# A helical minibinder against a Flavobacterium intein

Target, a Flavobacterium intein (possibly one domain of it): MKKLKQSLSCLFLFIGLLTYSQSYELKEENFDIESVILNSTSLTQIMAKINFSFEQKGEKKRSDDGAYVTVQYKNESLITPLVTYTSQGEVTQIIFLMPKINSDSIGRELIRRYGTKVINGKEVIQRGYLTYDIRSDGDIGIFIIK

Starting binder: MSEDEDEEELTEEELEEALEAYEAIYDALFDAVARNVGNNGRLDKIASAALSLLAKLYSYIRRRMR

Folding the sequences together gives this model.
Amino acid sequence: MKKLKQSLSCLFLFIGLLTYSQSYELKEENFDIESVILNSTSLTQIMAKINFSFEQKGEKKRSDDGAYVTVQYKNESLITPLVTYTSQGEVTQIIFLMPKINSDSIGRELIRRYGTKVINGKEVIQRGYLTYDIRSDGDIGIFIIK
Amino acid sequence: MSEDEDEEELTEEELEEALEAYEAIYDALFDAVARNVGNNGRLDKIASAALSLLAKLYSYIRRRMR
Repeated sequence: MKKLKQSLSCLFLFIGLLTYSQSYELKEENFDIESVILNSTSLTQIMAKINFSFEQKGEKKRSDDGAYVTVQYKNESLITPLVTYTSQGEVTQIIFLMPKINSDSIGRELIRRYGTKVINGKEVIQRGYLTYDIRSDGDIGIFIIK
Repeated sequence: MSEDEDEEELTEEELEEALEAYEAIYDALFDAVARNVGNNGRLDKIASAALSLLAKLYSYIRRRMR
């Protein structure tokens, strides 16, 4: 536990030092979650961006019936994607946690573009085959994409 | 925005503890999502509960990151 805490603190210091020494670093080296969500039209496109910017954290977890596998990803940010696949490897769900300011900004733009509708008694945003379920509390947002 | 200034007093030890707690809740969310895939009602409740806990910790951690 102390070694993990020390590693996370060192990661913060490294990120700070890298940002300071790379003051004009290109955005594609950071995960721009607003651009990723707004510019992607499929779960596969979102997953390609996750694979570029994040690494698998720990072991995948199989559902009790064996039909699904969920994988946690991480990088230097507090954003941790949770991605669910079928047993055949098709992405069926992505969950992001992010700062509320980001989820609000993304949510407003998605609503402006596509409106909202009620599906199975729940208000969601629909874009083609994607549905977005966005909620927030305090300073954090949760973004469920199916 | 101005209320954020009153919260800049986390010690390094308190920040480390908050990051551990945040990771633990995230790991619990991961376990719950993995076990409840396909049950949208349970997943909805799990997401809401995790959001409430993580929101409190995120605000706490954010003070140190500024």

The target site centres on strands bearing Tyr68, Thr70, Leu82, Leu97, Arg135 and Ile140, with loops around Lys61 and Asp139 and a helix carrying Phe14. The 66-residue binder has two helices joined by a loop.

All structures and binding outcomes here come from computation rather than experiment. Each step makes one substitution in the template, the best design so far.

## Positions along the two helices

Step 1 changes binder phenylalanine 30 to leucine in helix 1. The starting design has no reliable placement on the target, so Phe30 has no assignable partners. Predicted binding shows a loss relative to the template. The variant is also unplaced, leaving no contacts to explain the loss, and Phe30 stays.

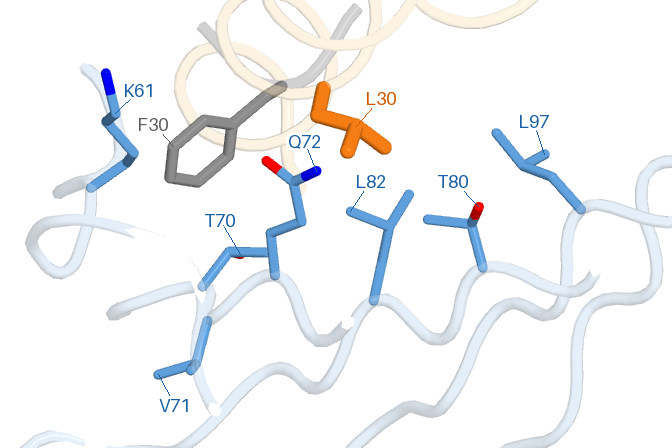
Phenylalanine 30 to leucine near target Lys61, Thr70 and Leu82, with the old side chain gray, the new one orange and target residues blue. Here and below, any dashes link polar atoms that lie close in one sampled model; the discussion ignores those that don't recur across predictions.

Step 2 changes aspartate 31 to glutamine, at another helix 1 position without defined partners. The modelled complex binds less tightly than the template. Docking remains uncertain, so the cause is unclear, and Asp31 is kept.

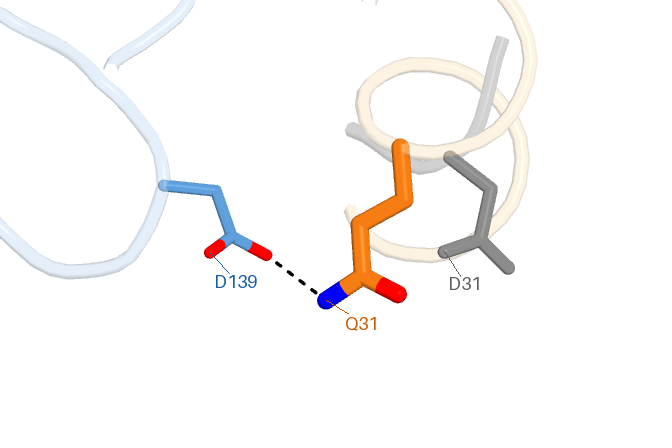
Aspartate 31 to glutamine near target Asp139, with the old binder laid onto the new pose.

Step 3 changes phenylalanine 30 to glutamine, with the ring's partners still undefined. On a quick computed pass, this seems to hurt binding. No dependable pose emerges to show why, and the template stands.

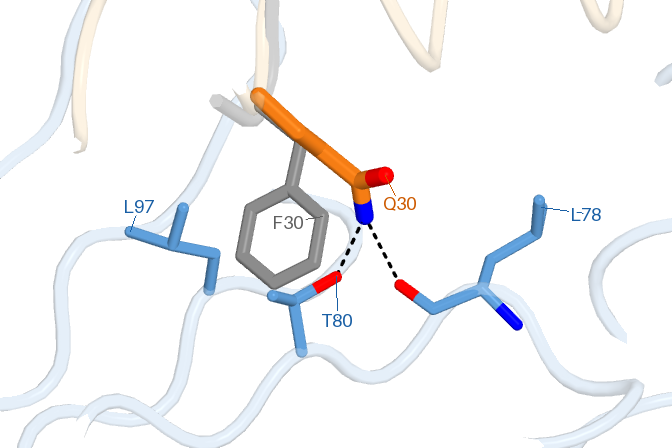
Phenylalanine 30 to glutamine near target Leu78, Thr80 and Leu97, with the old binder laid onto the new pose.

Step 4 changes alanine 55 to phenylalanine in helix 2, where contacts are likewise unknown. The binding prediction is a loss against the template. This variant also fails to settle on the target, so the loss goes unexplained, and Ala55 remains.

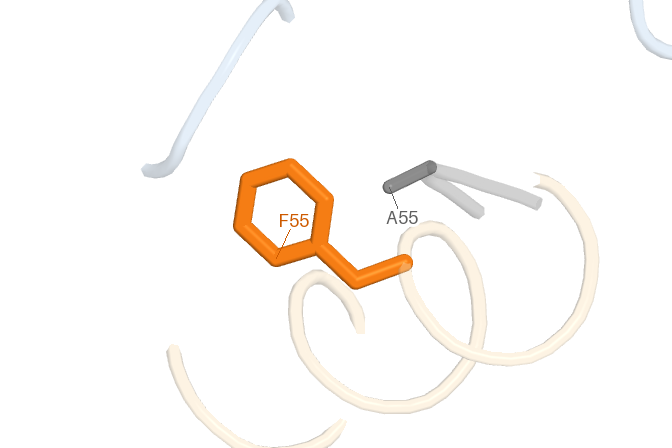
Alanine 55 to phenylalanine, with the old binder laid onto the new pose.

Step 5 changes tyrosine 22 to glutamate in helix 1, again with no established partners. The complex is predicted to bind far more tightly, and this variant becomes the template. The binder now has a defined pose, yet Glu22 makes no lasting target contact. The effect may be indirect: swapping an aromatic ring for a charge could discourage competing orientations.

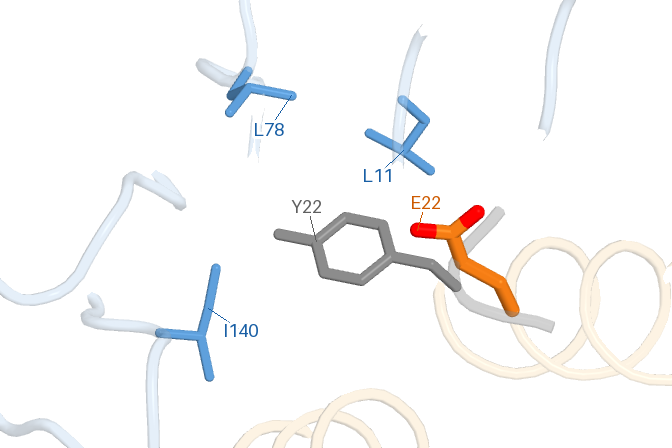
Tyrosine 22 to glutamate, with target Leu11, Leu78 and Ile140.

## Around target Leu97, Asp137 and Ile140

Step 6 changes leucine 54 to tyrosine in helix 2, where the leucine grazes target Leu97 and Ile140. A first look at the prediction suggests badly weakened binding. Tyr54 rests more fully against both residues, but its bulk or hydroxyl may suit this nonpolar patch poorly. Leu54 stays.

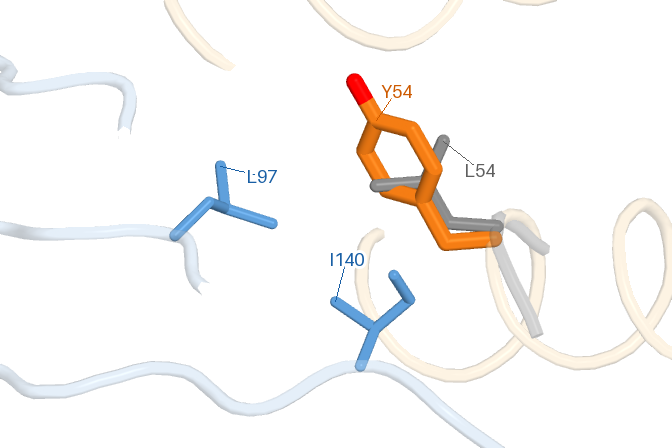
Leucine 54 to tyrosine beside target Leu97 and Ile140.

Step 7 changes serine 52 to histidine in helix 2, where the serine just reaches target Asp137. Computed binding comes out at parity with the template. His52 hydrogen-bonds to Asp137, perhaps only replacing bonds to water, and is not carried forward.

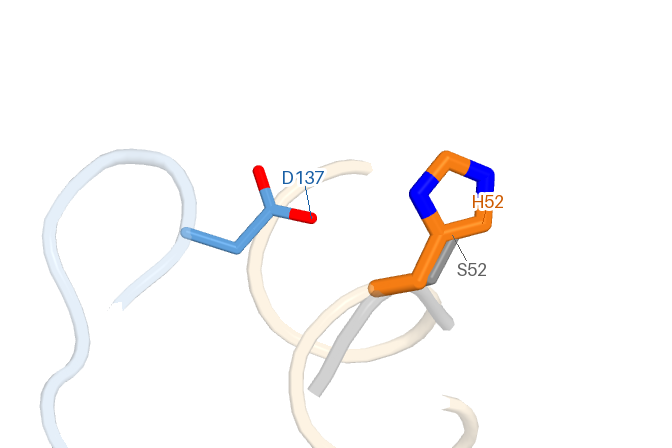
Serine 52 to histidine beside target Asp137.

Step 8 changes tyrosine 26 to glycine, removing a helix 1 ring that lies against target Thr80 and Leu97. The modelled complex binds far less tightly than the template. Gly26 holds neither contact. Lost packing is the likely cause, possibly compounded by glycine loosening the helix, and Tyr26 is kept.

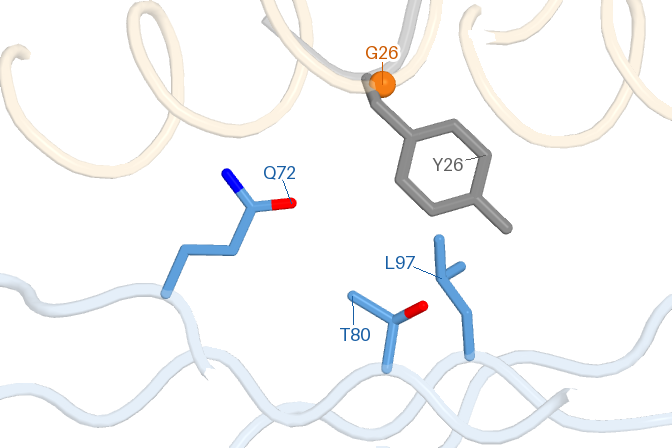
Tyrosine 26 to glycine near target Gln72, Thr80 and Leu97.

Step 9 changes tyrosine 58 to isoleucine in helix 2, where the ring brushes target Ile15 and Ile140. In the model, this seems to hurt binding severely. The binder loses its defined placement, suggesting that a shorter, branched side chain cannot replace the ring's reach. Tyr58 remains.

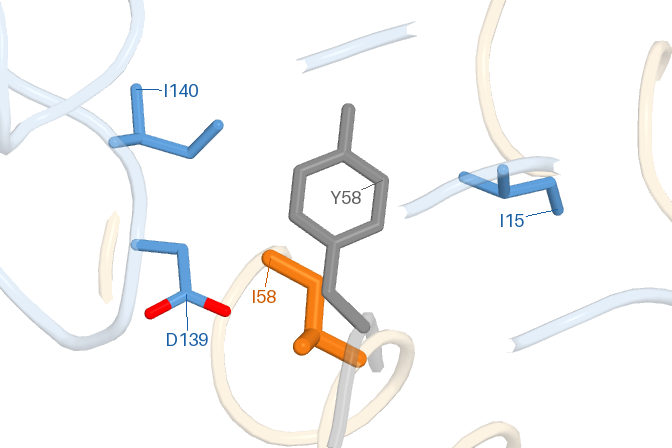
Tyrosine 58 to isoleucine near target Ile15, Asp139 and Ile140.

Step 10 changes leucine 51 to tyrosine. This helix 2 leucine nestles among target Arg135, Ser136, Asp137, Ile140, Gly141 and Ile142. Predicted binding shows a large loss relative to the template. No reliable pose survives, probably because the ring is too large for this close fit, and Leu51 stays.

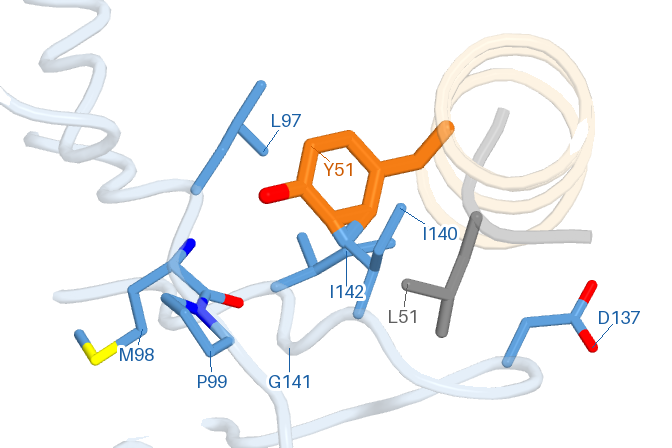
Leucine 51 to tyrosine near target Leu97, Asp137, Ile140 and Ile142.

## The face of helix 1

Step 11 changes leucine 19 to tryptophan, where the leucine has no consistent target partner. The complex is expected to bind about as tightly as the template. Trp19 meets target Ser7, a contact perhaps too peripheral to matter, and is not adopted.

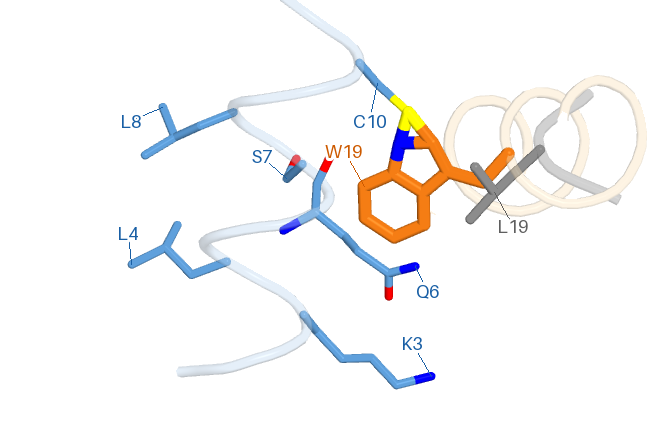
Leucine 19 to tryptophan near target Gln6, Ser7 and Cys10.

Step 12 changes phenylalanine 30 to aspartate. In this template, the ring sits against target Lys61, Thr70, Val71, Gln72 and Leu82. A quick pass predicts much weaker binding. Docking becomes uncertain, and Phe30 is retained. Since leucine and glutamine also lose in the starting design, this surface probably favors a broad aromatic ring.

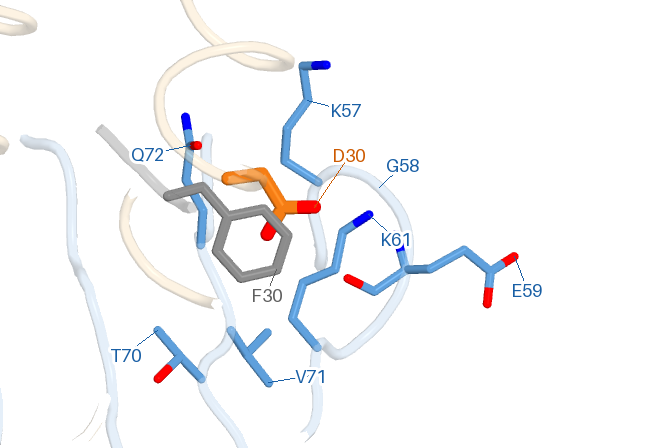
Phenylalanine 30 to aspartate near target Glu59, Lys61, Thr70 and Gln72.

## The connecting loop and the start of helix 2

Step 13 changes valine 37 to proline in the binder's loop, where the valine leans on target Tyr68 and Thr84. The computed result is a loss of binding against the template. Pro37 keeps both partners and adds target Ser63 as the pose shifts. Binder Val33 gains packing with target Leu82, and the backbones of binder Arg35 and Gly38 gain hydrogen bonds to target Asp64 and Gln93, respectively.

However, binder Leu29 leaves target Leu82, binder Asn40 loses its hydrogen bond to target Lys146, and binder Asp44 loses its salt bridge to target Lys122. These losses plausibly outweigh the gains, and the template is unchanged.

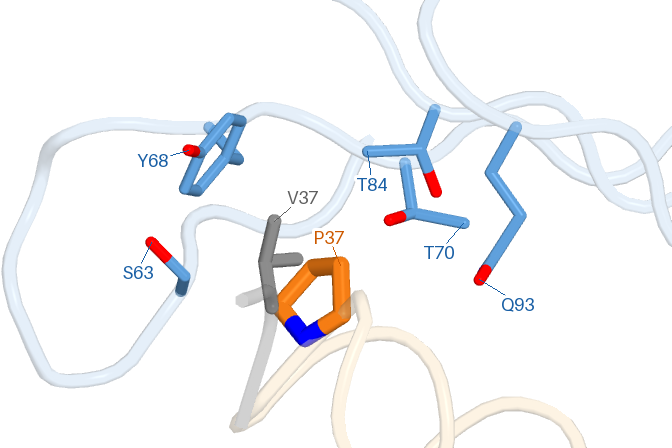
Valine 37 to proline near target Ser63, Tyr68, Thr84 and Gln93.

Step 14 changes valine 37 to alanine, starting from the same contacts with target Tyr68 and Thr84. The modelled complex binds more tightly, and this variant becomes the template. Ala37 keeps only Tyr68, and the pose shifts to form a hydrogen bond between the backbones of binder Arg35 and target Asp64. Proline also gains that bond, so alanine's advantage may lie in allowing it without sacrificing contacts elsewhere.

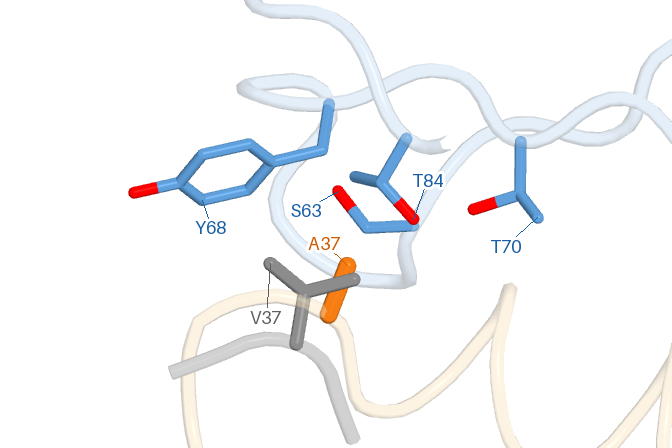
Valine 37 to alanine near target Ser63, Tyr68, Thr70 and Thr84.

Step 15 changes alanine 47 to isoleucine in helix 2, where the alanine skims target Arg135, Ile142 and Ile144. The substitution seems binding-neutral in the prediction. Ile47 engages those residues more fully, but the pose shifts, which may offset the added packing. Ala47 stays.

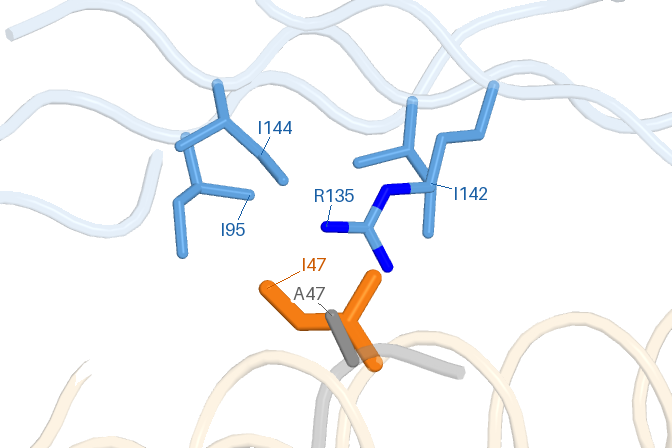
Alanine 47 to isoleucine near target Ile95, Arg135, Ile142 and Ile144.

Step 16 changes glycine 41 to alanine early in helix 2, where the glycine has no persistent target contact. Predicted binding is level with the template. Ala41 finds no steady partner either, consistent with a position outside the interface, and Gly41 is kept.

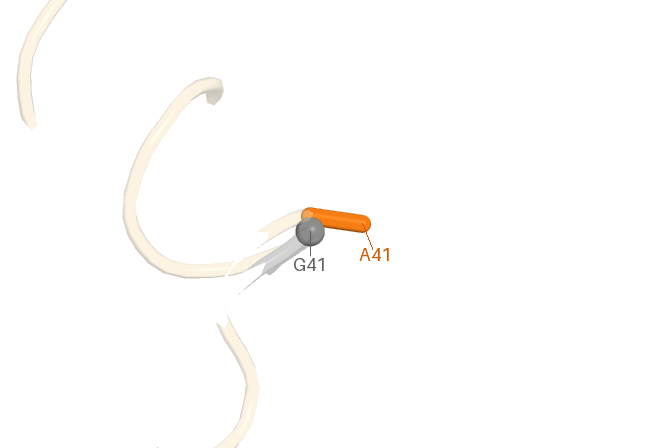
Glycine 41 to alanine in the binder.

## The whole interface

The best design comes from step 14. It carries tyrosine 22 to glutamate and valine 37 to alanine, has a confidently modelled interface, and is predicted to bind far better than the start.

Final binder: MSEDEDEEELTEEELEEALEAEEAIYDALFDAVARNAGNNGRLDKIASAALSLLAKLYSYIRRRMR

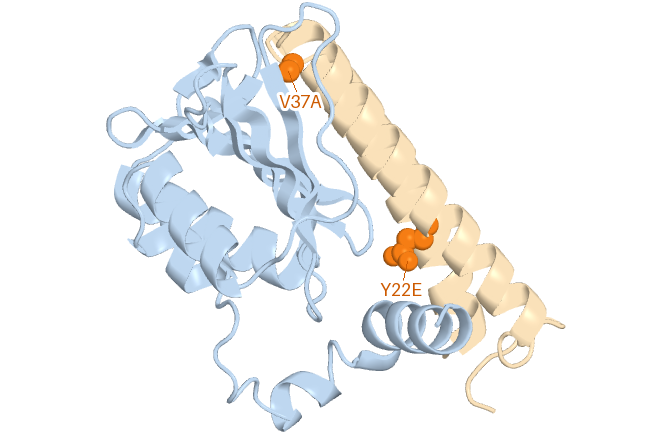
The final complex, with the target pale blue, the binder pale orange and the substituted Glu22 and Ala37 side chains as orange spheres.

The predictions favor aromatic rings on binder helix 1, with Tyr26 against target Thr80 and Leu97, and Phe30 over the surface around target Thr70. On helix 2, they favor leucine at positions 51 and 54, both against target Ile140, and an aromatic Tyr58 reaching target Phe14 and Ile140. They also prefer a small alanine at loop position 37, and glutamate over tyrosine at the noncontacting position 22.

Modelled salt bridges surround this core, joining binder Asp31 to target Lys61, binder Asp44 to target Lys122 and Arg135, and binder Arg62 to target Asp139. Of these binder residues, only Asp31 is tested by substitution.

The predictions argue against removing the rings at 26, 30 and 58, enlarging Leu51 or Leu54 to tyrosine, and placing proline at 37. Extra contact from larger side chains at 19, 47 and 52 brings no clear computed benefit, so this target appears to reward the fit of each side chain more than added bulk.